# Fitting a minibinder to an archaeal ribonuclease P protein

How does a small protein hold on to a surface that mixes greasy patches with charged side chains and a stretch of β-strand? It must cover the hydrocarbon while giving any polar group it buries a replacement for water. The target here is ribonuclease P protein component 2 from the DPANN group of archaea, and the binder has 64 residues.

Target sequence: MKIKPMLPSLKEKKRYISFEIVSKEKFSADETAEAVNSSVLELLGTLETGKAGILFLKDKFQNNAGVVKTGHRYVDKVRTALALIKNIDNRDVVFRTRIVSGTLKKAINKFNEIKRTER

Starting binder: QSLAERIIDAFKRFSDENSPAFKAGVSLIKEYRSGKSSDSKTLEKLIDAFAKFLSENDLIIDDD

Predicted starting complex, target first:
């Protein structure tokens, strides 16, 4: 027997958040993911973090730019959590959200388009 | 340092006196500090105001 459709609150749209780290230093995907996950947990607490379904996409992180996936209702809270990060390993950072999109492809492509025009 | 205080510090870090979203955030900070409450609803309003402030400085595309 097939599983019935879940309630709307359990079947949520996802959003991809493209971000960059403004810093003199380059950071690894692992240390960035730890900082992001820690800041989100601090802001939301355990229950809301679980509901947000946050996922740091390590394979898309390079040159201090990356993507975080989250439930669409939590986009603003996740962006806030990114902005609250002051440093990674005592090195000053500013996280800047550039694109929010319903697809990973658009989040990456639009981010790259922005960076190309800023050059 | 409380979560609300961290958000207030973030407003100062990204401050822009001419931004309408920043001015709205300052009003919420004053309301918070005047003793109206540090309850969860006040904190949610601060988060919402800060997120809107950030959006004025970033390109946001939501095509769903």
């Amino acid at each position: 027997m097939k599983i019935k459709p879940m309630l709307p609150s359990l079947k949520e749209k996802k959003r991809y958040i493209s971000f960059e780290i403004v810093s003199k230093e380059k950071f690894s995907a692992d240390e960035t993911a730890e900082a992001v996950n820690s800041s989100v947990l601090e802001l939301l607490g355990t229950l809301e973090t679980g509901k947000a379904g946050i996922l740091f996409l390590k394979d898309k992180f390079q040159n201090n730019a990356g993507v975080v996936k989250t439930g669409h209702r939590y986009v603003d809270k996740v962006r806030t959590a990114l902005a609250l990060i002051k440093n990674i390993d005592n090195r000053d950072v500013v996280f800047r959200t550039r694109i929010v999109s319903g697809t990973l492809k658009k989040a990456i492509n639009k981010f790259n388009e922005i960076k190309r025009t800023e050059r | 340092q409380s979560l609300a205080e961290r958000i207030i510090d973030a407003f100062k870090r990204f401050s822009d006196e001419n931004s309408p979203a920043f001015k709205a955030g300052v009003s919420l900070i004053k309301e918070y500090r005047s003793g109206k409450s540090s309850d969860s609803k006040t904190l949610e309003k601060l988060i919402d105001a800060f997120a809107k402030f950030l959006s004025e400085n970033d390109l946001i595309i939501d095509d769903d």

The structures and binding effects below are computed, so they are plausible estimates at best and none has been measured.

At the start, the binder's helices 1 and 3 lie against the target around Leu43, Thr80, Ala83 and Leu84. Its tail, residues 59 to 64, runs beside the target strand containing Ile99 and Val100. Each mutant is made from, and compared with, the best design so far, called the incumbent.

## The tail and the helix before it

What does p.Ile61Tyr do in the binder's tail?

Prediction: The mutant is predicted to bind more tightly and becomes the incumbent. Like isoleucine, tyrosine rests on the target's Ile99 and Lys110, but its backbone hydrogen bonds go to Arg98 and Val100 instead of Ser101. The broad ring may favor this new alignment along the strand.

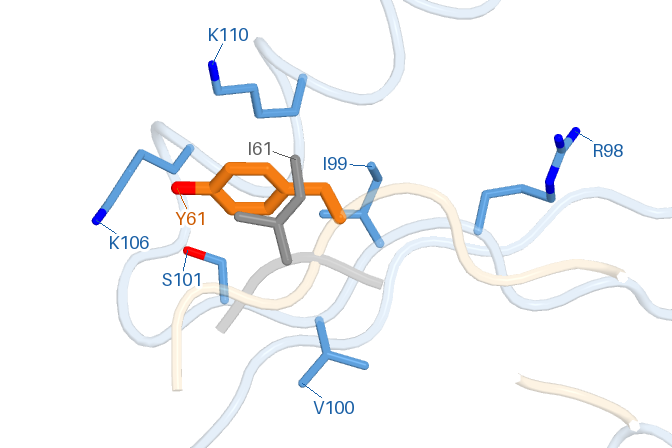
p.Ile61Tyr near the target's Arg98 to Ser101 and Lys110, with the old side chain gray, the new one orange and target residues blue. Dashes in these pictures mark polar contacts in a single prediction; a bond that most other predictions lack is treated as absent in the text.

How does p.Leu54Phe fare in helix 3?

Prediction: It comes out far behind. Leucine lies against the target's Arg79 and Ala83, whereas with phenylalanine the model finds no reliable placement for the binder. The rigid ring is probably too bulky here.

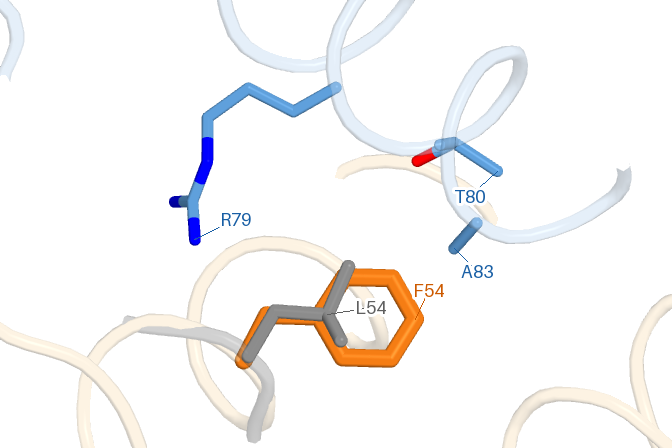
p.Leu54Phe with the target's Arg79, Thr80 and Ala83.

What about p.Leu59Phe, where the tail begins?

Prediction: Weaker binding is expected. The side chain keeps the target's Ile99 but trades Arg98 for Ile114, suggesting that a ring cannot sit where leucine does.

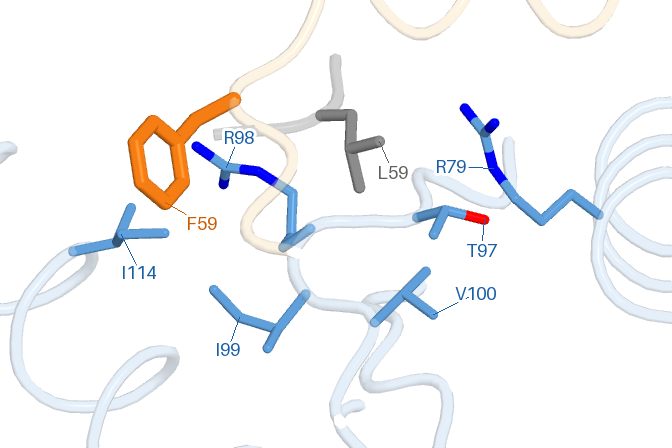
p.Leu59Phe among the target's Arg98, Ile99 and Ile114.

Back in helix 3, what follows from p.Leu54Gln?

Prediction: This mutant falls far behind, with no trustworthy bound arrangement. Glutamine is close to leucine in size but brings an amide to the target's Ala83 and the hydrocarbon stem of Arg79. Together with the phenylalanine result, this implies that both shape and nonpolar character matter.

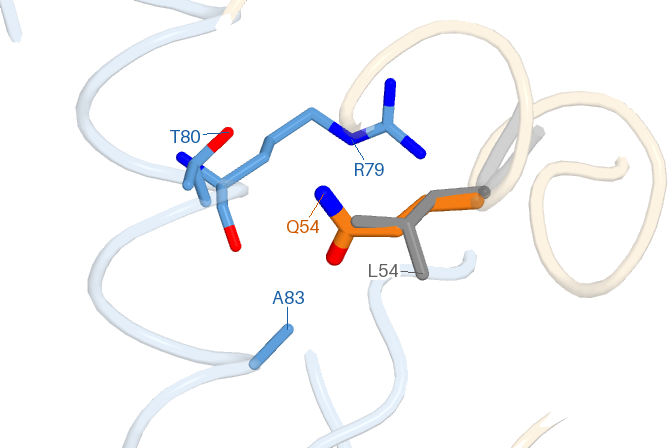
p.Leu54Gln beside the target's Arg79, Thr80 and Ala83.

How does the tail respond to p.Tyr61Met?

Prediction: The mutant is predicted to bind more weakly. Methionine touches only the target's Val100, giving up tyrosine's backbone bonds and its packing on Ile99 and Lys110. The binder's Ile60 takes over some of these contacts, but Leu54 loses its own. A flexible chain seems to position the tail less well than the ring.

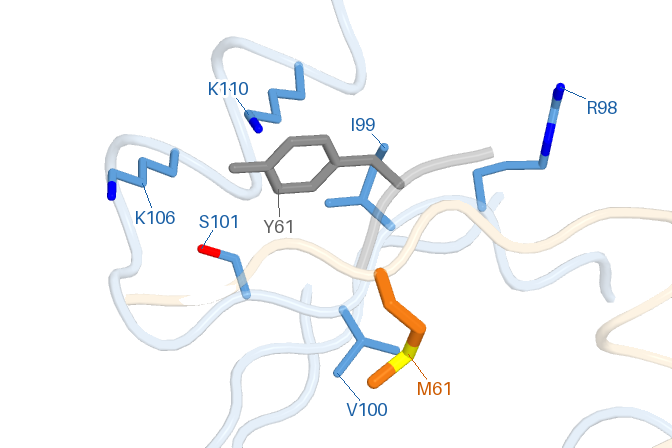
p.Tyr61Met near the target's Ile99, Val100 and Lys110.

What happens when p.Phe50Met in helix 3 accompanies p.Leu59Phe?

Prediction: The pair comes out behind. Methionine keeps the target's Thr80 but loses Ala83, while the binder's Phe59 again swaps Arg98 for Ile114. Since p.Leu59Phe trails by itself, the effect of methionine is unclear.

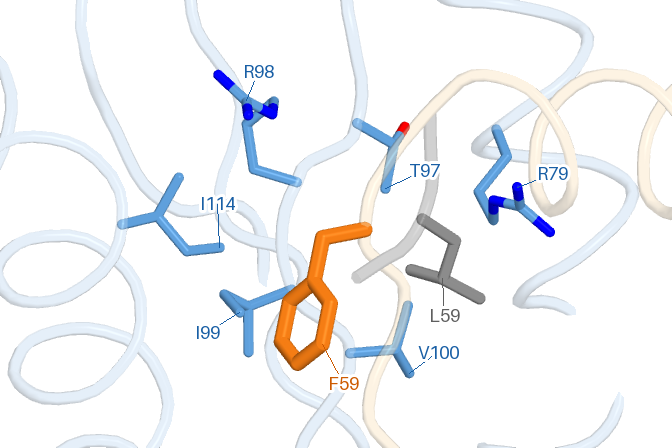
p.Leu59Phe, one of the paired changes, with the target's Arg98, Ile99 and Ile114.

## The end of helix 3 and the tail

What is the effect of p.Ser55Asn in helix 3 with p.Asp64Gln at the tail's tip?

Prediction: Tighter binding is expected, and both changes enter the incumbent. Serine hydrogen-bonds to the target's Arg79, and the longer asparagine, which can both donate and accept, reaches Asp76 as well. Glutamine gives up a salt bridge to the target's Lys13 but stays against Arg15. Neither change is tested alone, so the credit cannot be assigned.

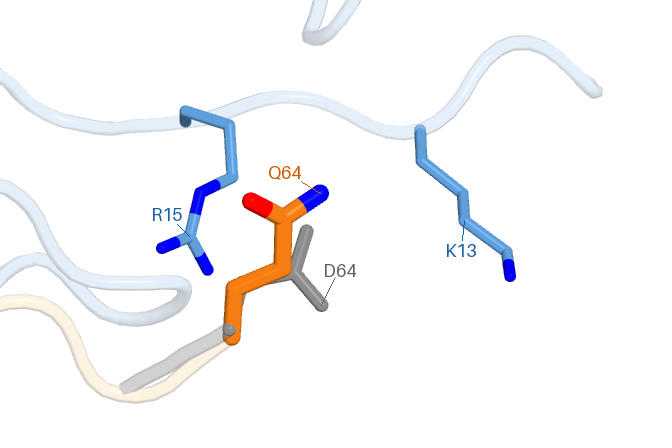
p.Asp64Gln with the target's Lys13 and Arg15.

How does p.Leu59Phe behave in this new background?

Prediction: It lands far behind. Leucine now nestles among the target's Arg79, Arg98, Ile99 and Val100, while phenylalanine reaches only Ile114. The binder's Ile60 also loses its backbone bond to the target's Arg98, as though the ring pulls the tail out of line.

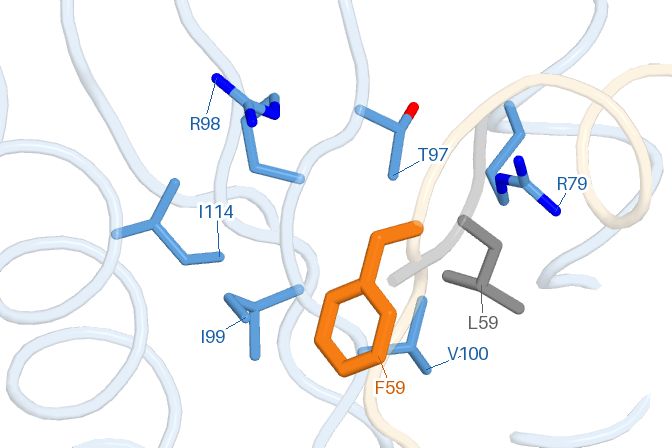
p.Leu59Phe near the target's Arg79, Arg98 to Val100, and Ile114.

What does p.Asn57Leu do near the end of helix 3?

Prediction: The mutant comes out ahead and takes over as the incumbent. Neither side chain touches the target consistently, so direct contact does not explain this. Leucine favors helices more than asparagine does and may steady this turn, where the binder's Leu54 regains the target's Ala83 and its Asp58 again packs against Arg96.

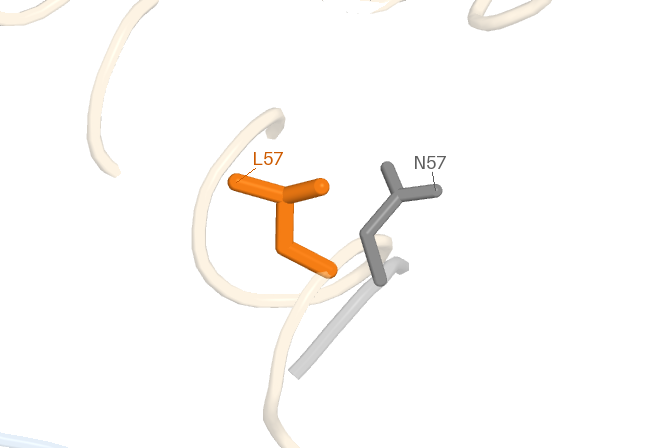
p.Asn57Leu, with no target residue close enough to be drawn.

With Leu57 in the binder, how does p.Leu59Phe fare?

Prediction: Much weaker binding is expected. The side chain leaves the target's Arg79, Ile99 and Val100 for Ile114, and the neighboring backbone bond to Arg98 again disappears. The apparent misfit persists.

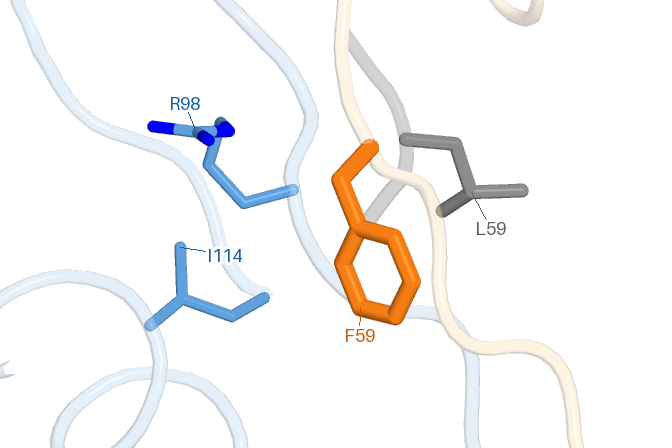
p.Leu59Phe with the target's Arg98 and Ile114, the old binder overlaid on the new pose.

## The helical face

What comes of p.Ala51Met in the middle of helix 3?

Prediction: The mutant is far behind, and its position on the target becomes uncertain. Alanine's methyl group sits against the target's Asp76, where there is probably no room for a long side chain.

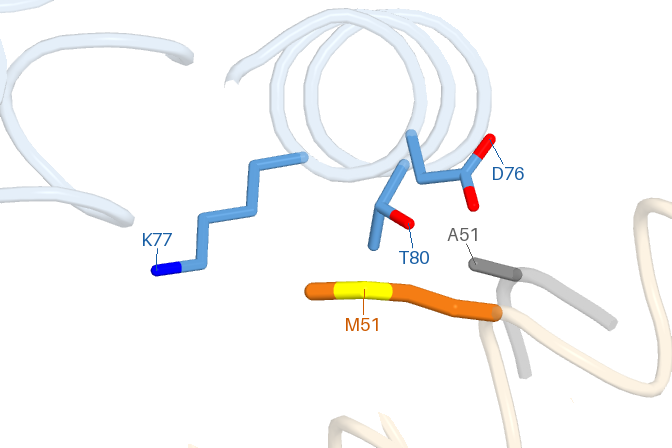
p.Ala51Met facing the target's Asp76, Lys77 and Thr80.

One turn earlier, what does p.Ile47Val do?

Prediction: It is predicted to bind far more weakly. Valine touches the target's Lys77 and Thr80 but misses Leu43, which isoleucine reaches. One extra carbon apparently secures a valuable hydrophobic contact.

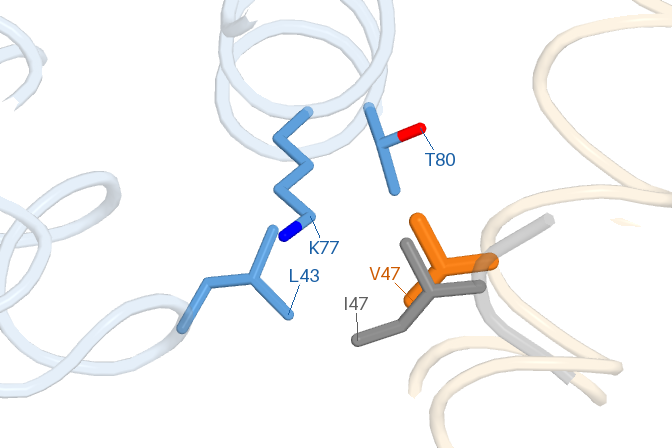
p.Ile47Val among the target's Leu43, Lys77 and Thr80.

How does p.Arg6Gln in helix 1 combine with p.Leu54Gln?

Prediction: The combination trails by a wide margin. The binder's salt bridge to the target's Glu42 becomes a hydrogen bond, and its Gln54 only grazes Arg79, Thr80 and Ala83. Because p.Leu54Gln is very costly alone in an earlier background, this says little about position 6.

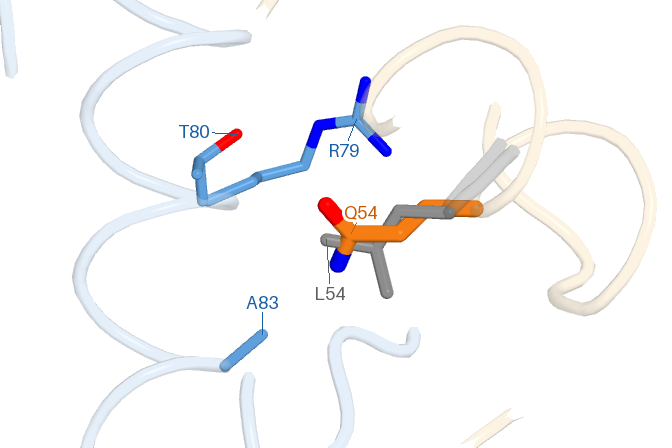
p.Leu54Gln, one of the paired changes, near the target's Arg79, Thr80 and Ala83.

And p.Ile47Val together with p.Leu59Phe?

Prediction: This pair also finishes far behind. Valine again misses the target's Leu43, and phenylalanine merely brushes Thr97 and Arg98 in place of leucine's packing. Each change is costly alone, and neither rescues the other.

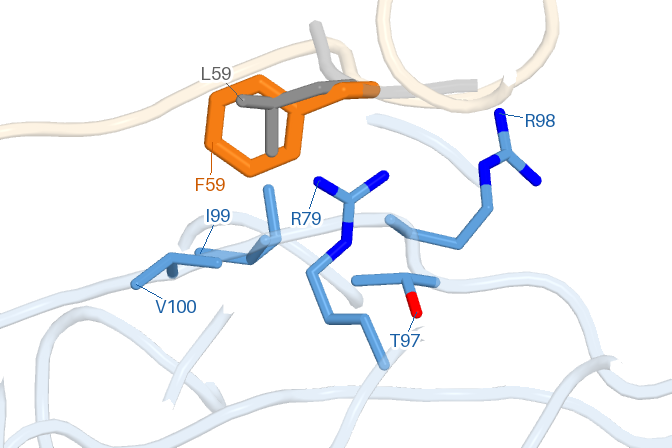
p.Leu59Phe, from the double mutant, beside the target's Arg79 and Thr97 to Val100.

What does p.Ala10Phe bring to helix 1?

Prediction: Binding is expected to weaken sharply. Alanine hardly reaches the target's Leu84. The ring does contact the target's Ala83, but the binder's Phe14 comes off Val94, so the added bulk may prop the helix away.

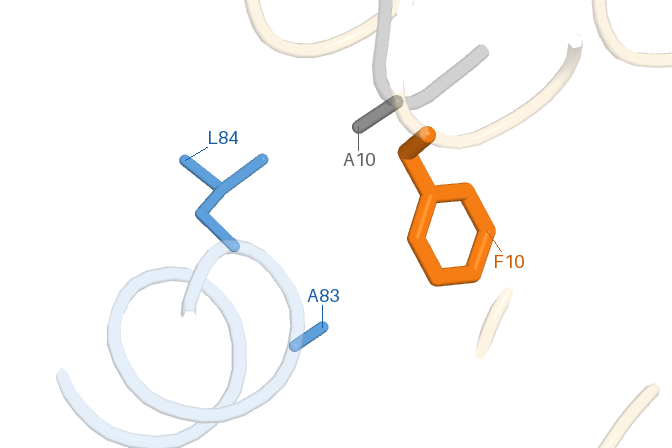
p.Ala10Phe with the target's Ala83 and Leu84.

How does helix 3 take p.Phe50Glu?

Prediction: The mutant comes out well behind, by a large margin. Phenylalanine covers the target's Thr80 and Ala83, but glutamate keeps only Thr80, as methionine does. It also puts a charge on a largely nonpolar patch, probably at a high cost in lost hydration.

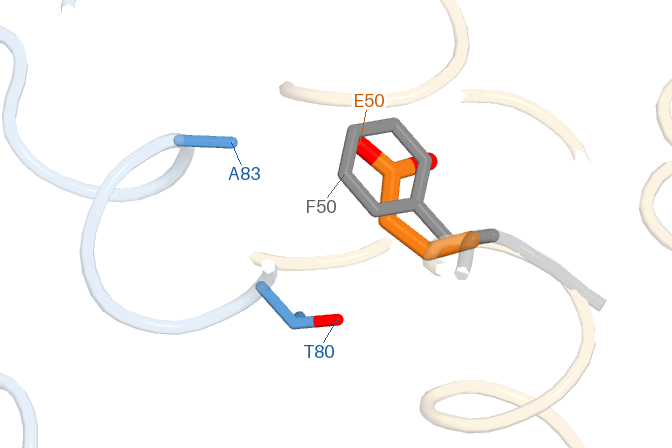
p.Phe50Glu against the target's Thr80 and Ala83.

## The borders of the helical face

Where helix 3 meets the tail, what does p.Leu59Trp do?

Prediction: The mutant is predicted to bind much more weakly. Like phenylalanine, tryptophan abandons the target's Arg79, Ile99 and Val100 for Ile114, and the binder's Ile60 loses its backbone bond to Arg98. Both rings seem too large for leucine's niche.

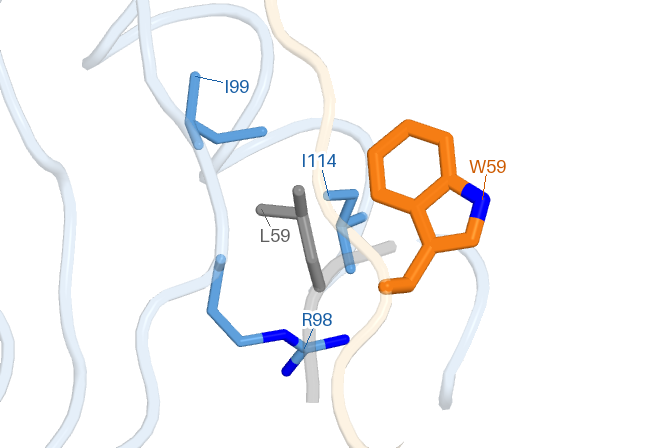
p.Leu59Trp with the target's Arg98, Ile99 and Ile114, the old binder overlaid on the new pose.

Next door, what follows from p.Asp58Ala?

Prediction: It drops far behind. Aspartate forms a salt bridge with the target's Arg96, lies against Arg98 and hydrogen-bonds to the backbone of Thr97. Alanine makes no lasting contact, which suggests that the carboxylate anchors the helix end in this basic patch.

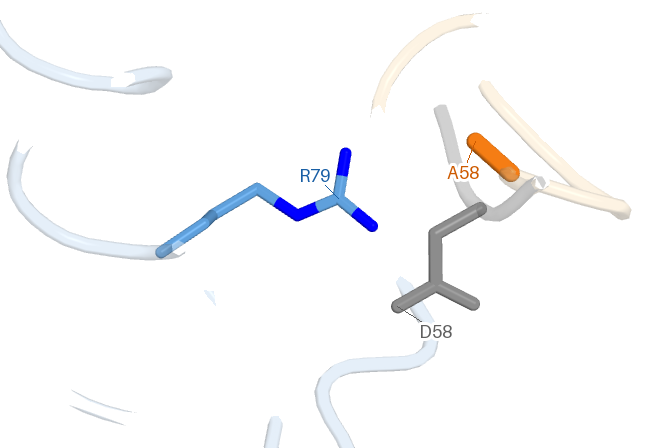
p.Asp58Ala with the target's Arg79, the old binder overlaid on the new pose.

What is the result of p.Arg13Gln in helix 1?

Prediction: Far weaker binding is expected. Arginine lays its stem along the target's Lys86 and hydrogen-bonds to the backbone of Val93. Glutamine only skims Val94 and is presumably too short for either job.

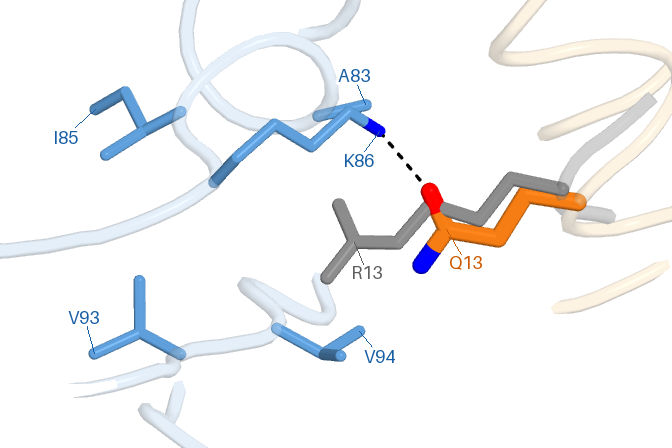
p.Arg13Gln near the target's Lys86, Val93 and Val94.

## The whole interface

The best design carries p.Ser55Asn, p.Asn57Leu, p.Ile61Tyr and p.Asp64Gln. It comes out far ahead of the starting binder in the prediction, and its interface is modelled with confidence.

Final binder: QSLAERIIDAFKRFSDENSPAFKAGVSLIKEYRSGKSSDSKTLEKLIDAFAKFLNELDLIYDDQ

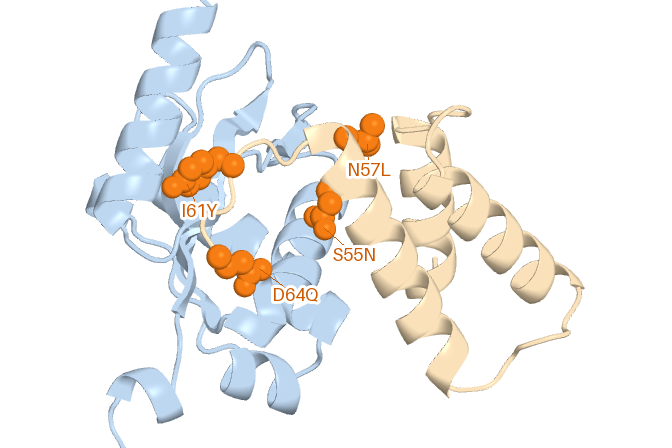
The final complex, with the target pale blue, the binder pale orange and the side chains that differ from the start as orange spheres.

Against the target's helices, the predictions favor closely fitted nonpolar side chains on the binder: Ile47 reaching the target's Leu43, Phe50 over Thr80 and Ala83, and Leu54 against Arg79 and Ala83. Binder positions 10 and 51 do better as alanine than with the larger residues tried.

Around that core, they favor the binder's long Arg13, which reaches the target's Val93 backbone, and its acidic Asp58 beside Arg96. Along the target's strand, they favor a tail paired backbone to backbone with Arg98 and Val100, with Leu59 tucked in and Tyr61 resting on Ile99 and Lys110. A helix-forming leucine suits binder position 57, while Asn55 and Gln64 are supported only as a pair.

The predictions argue against aromatic rings at binder positions 10, 54 and 59, polar or charged groups at 50 and 54, and shorter side chains at 13, 47 and 58.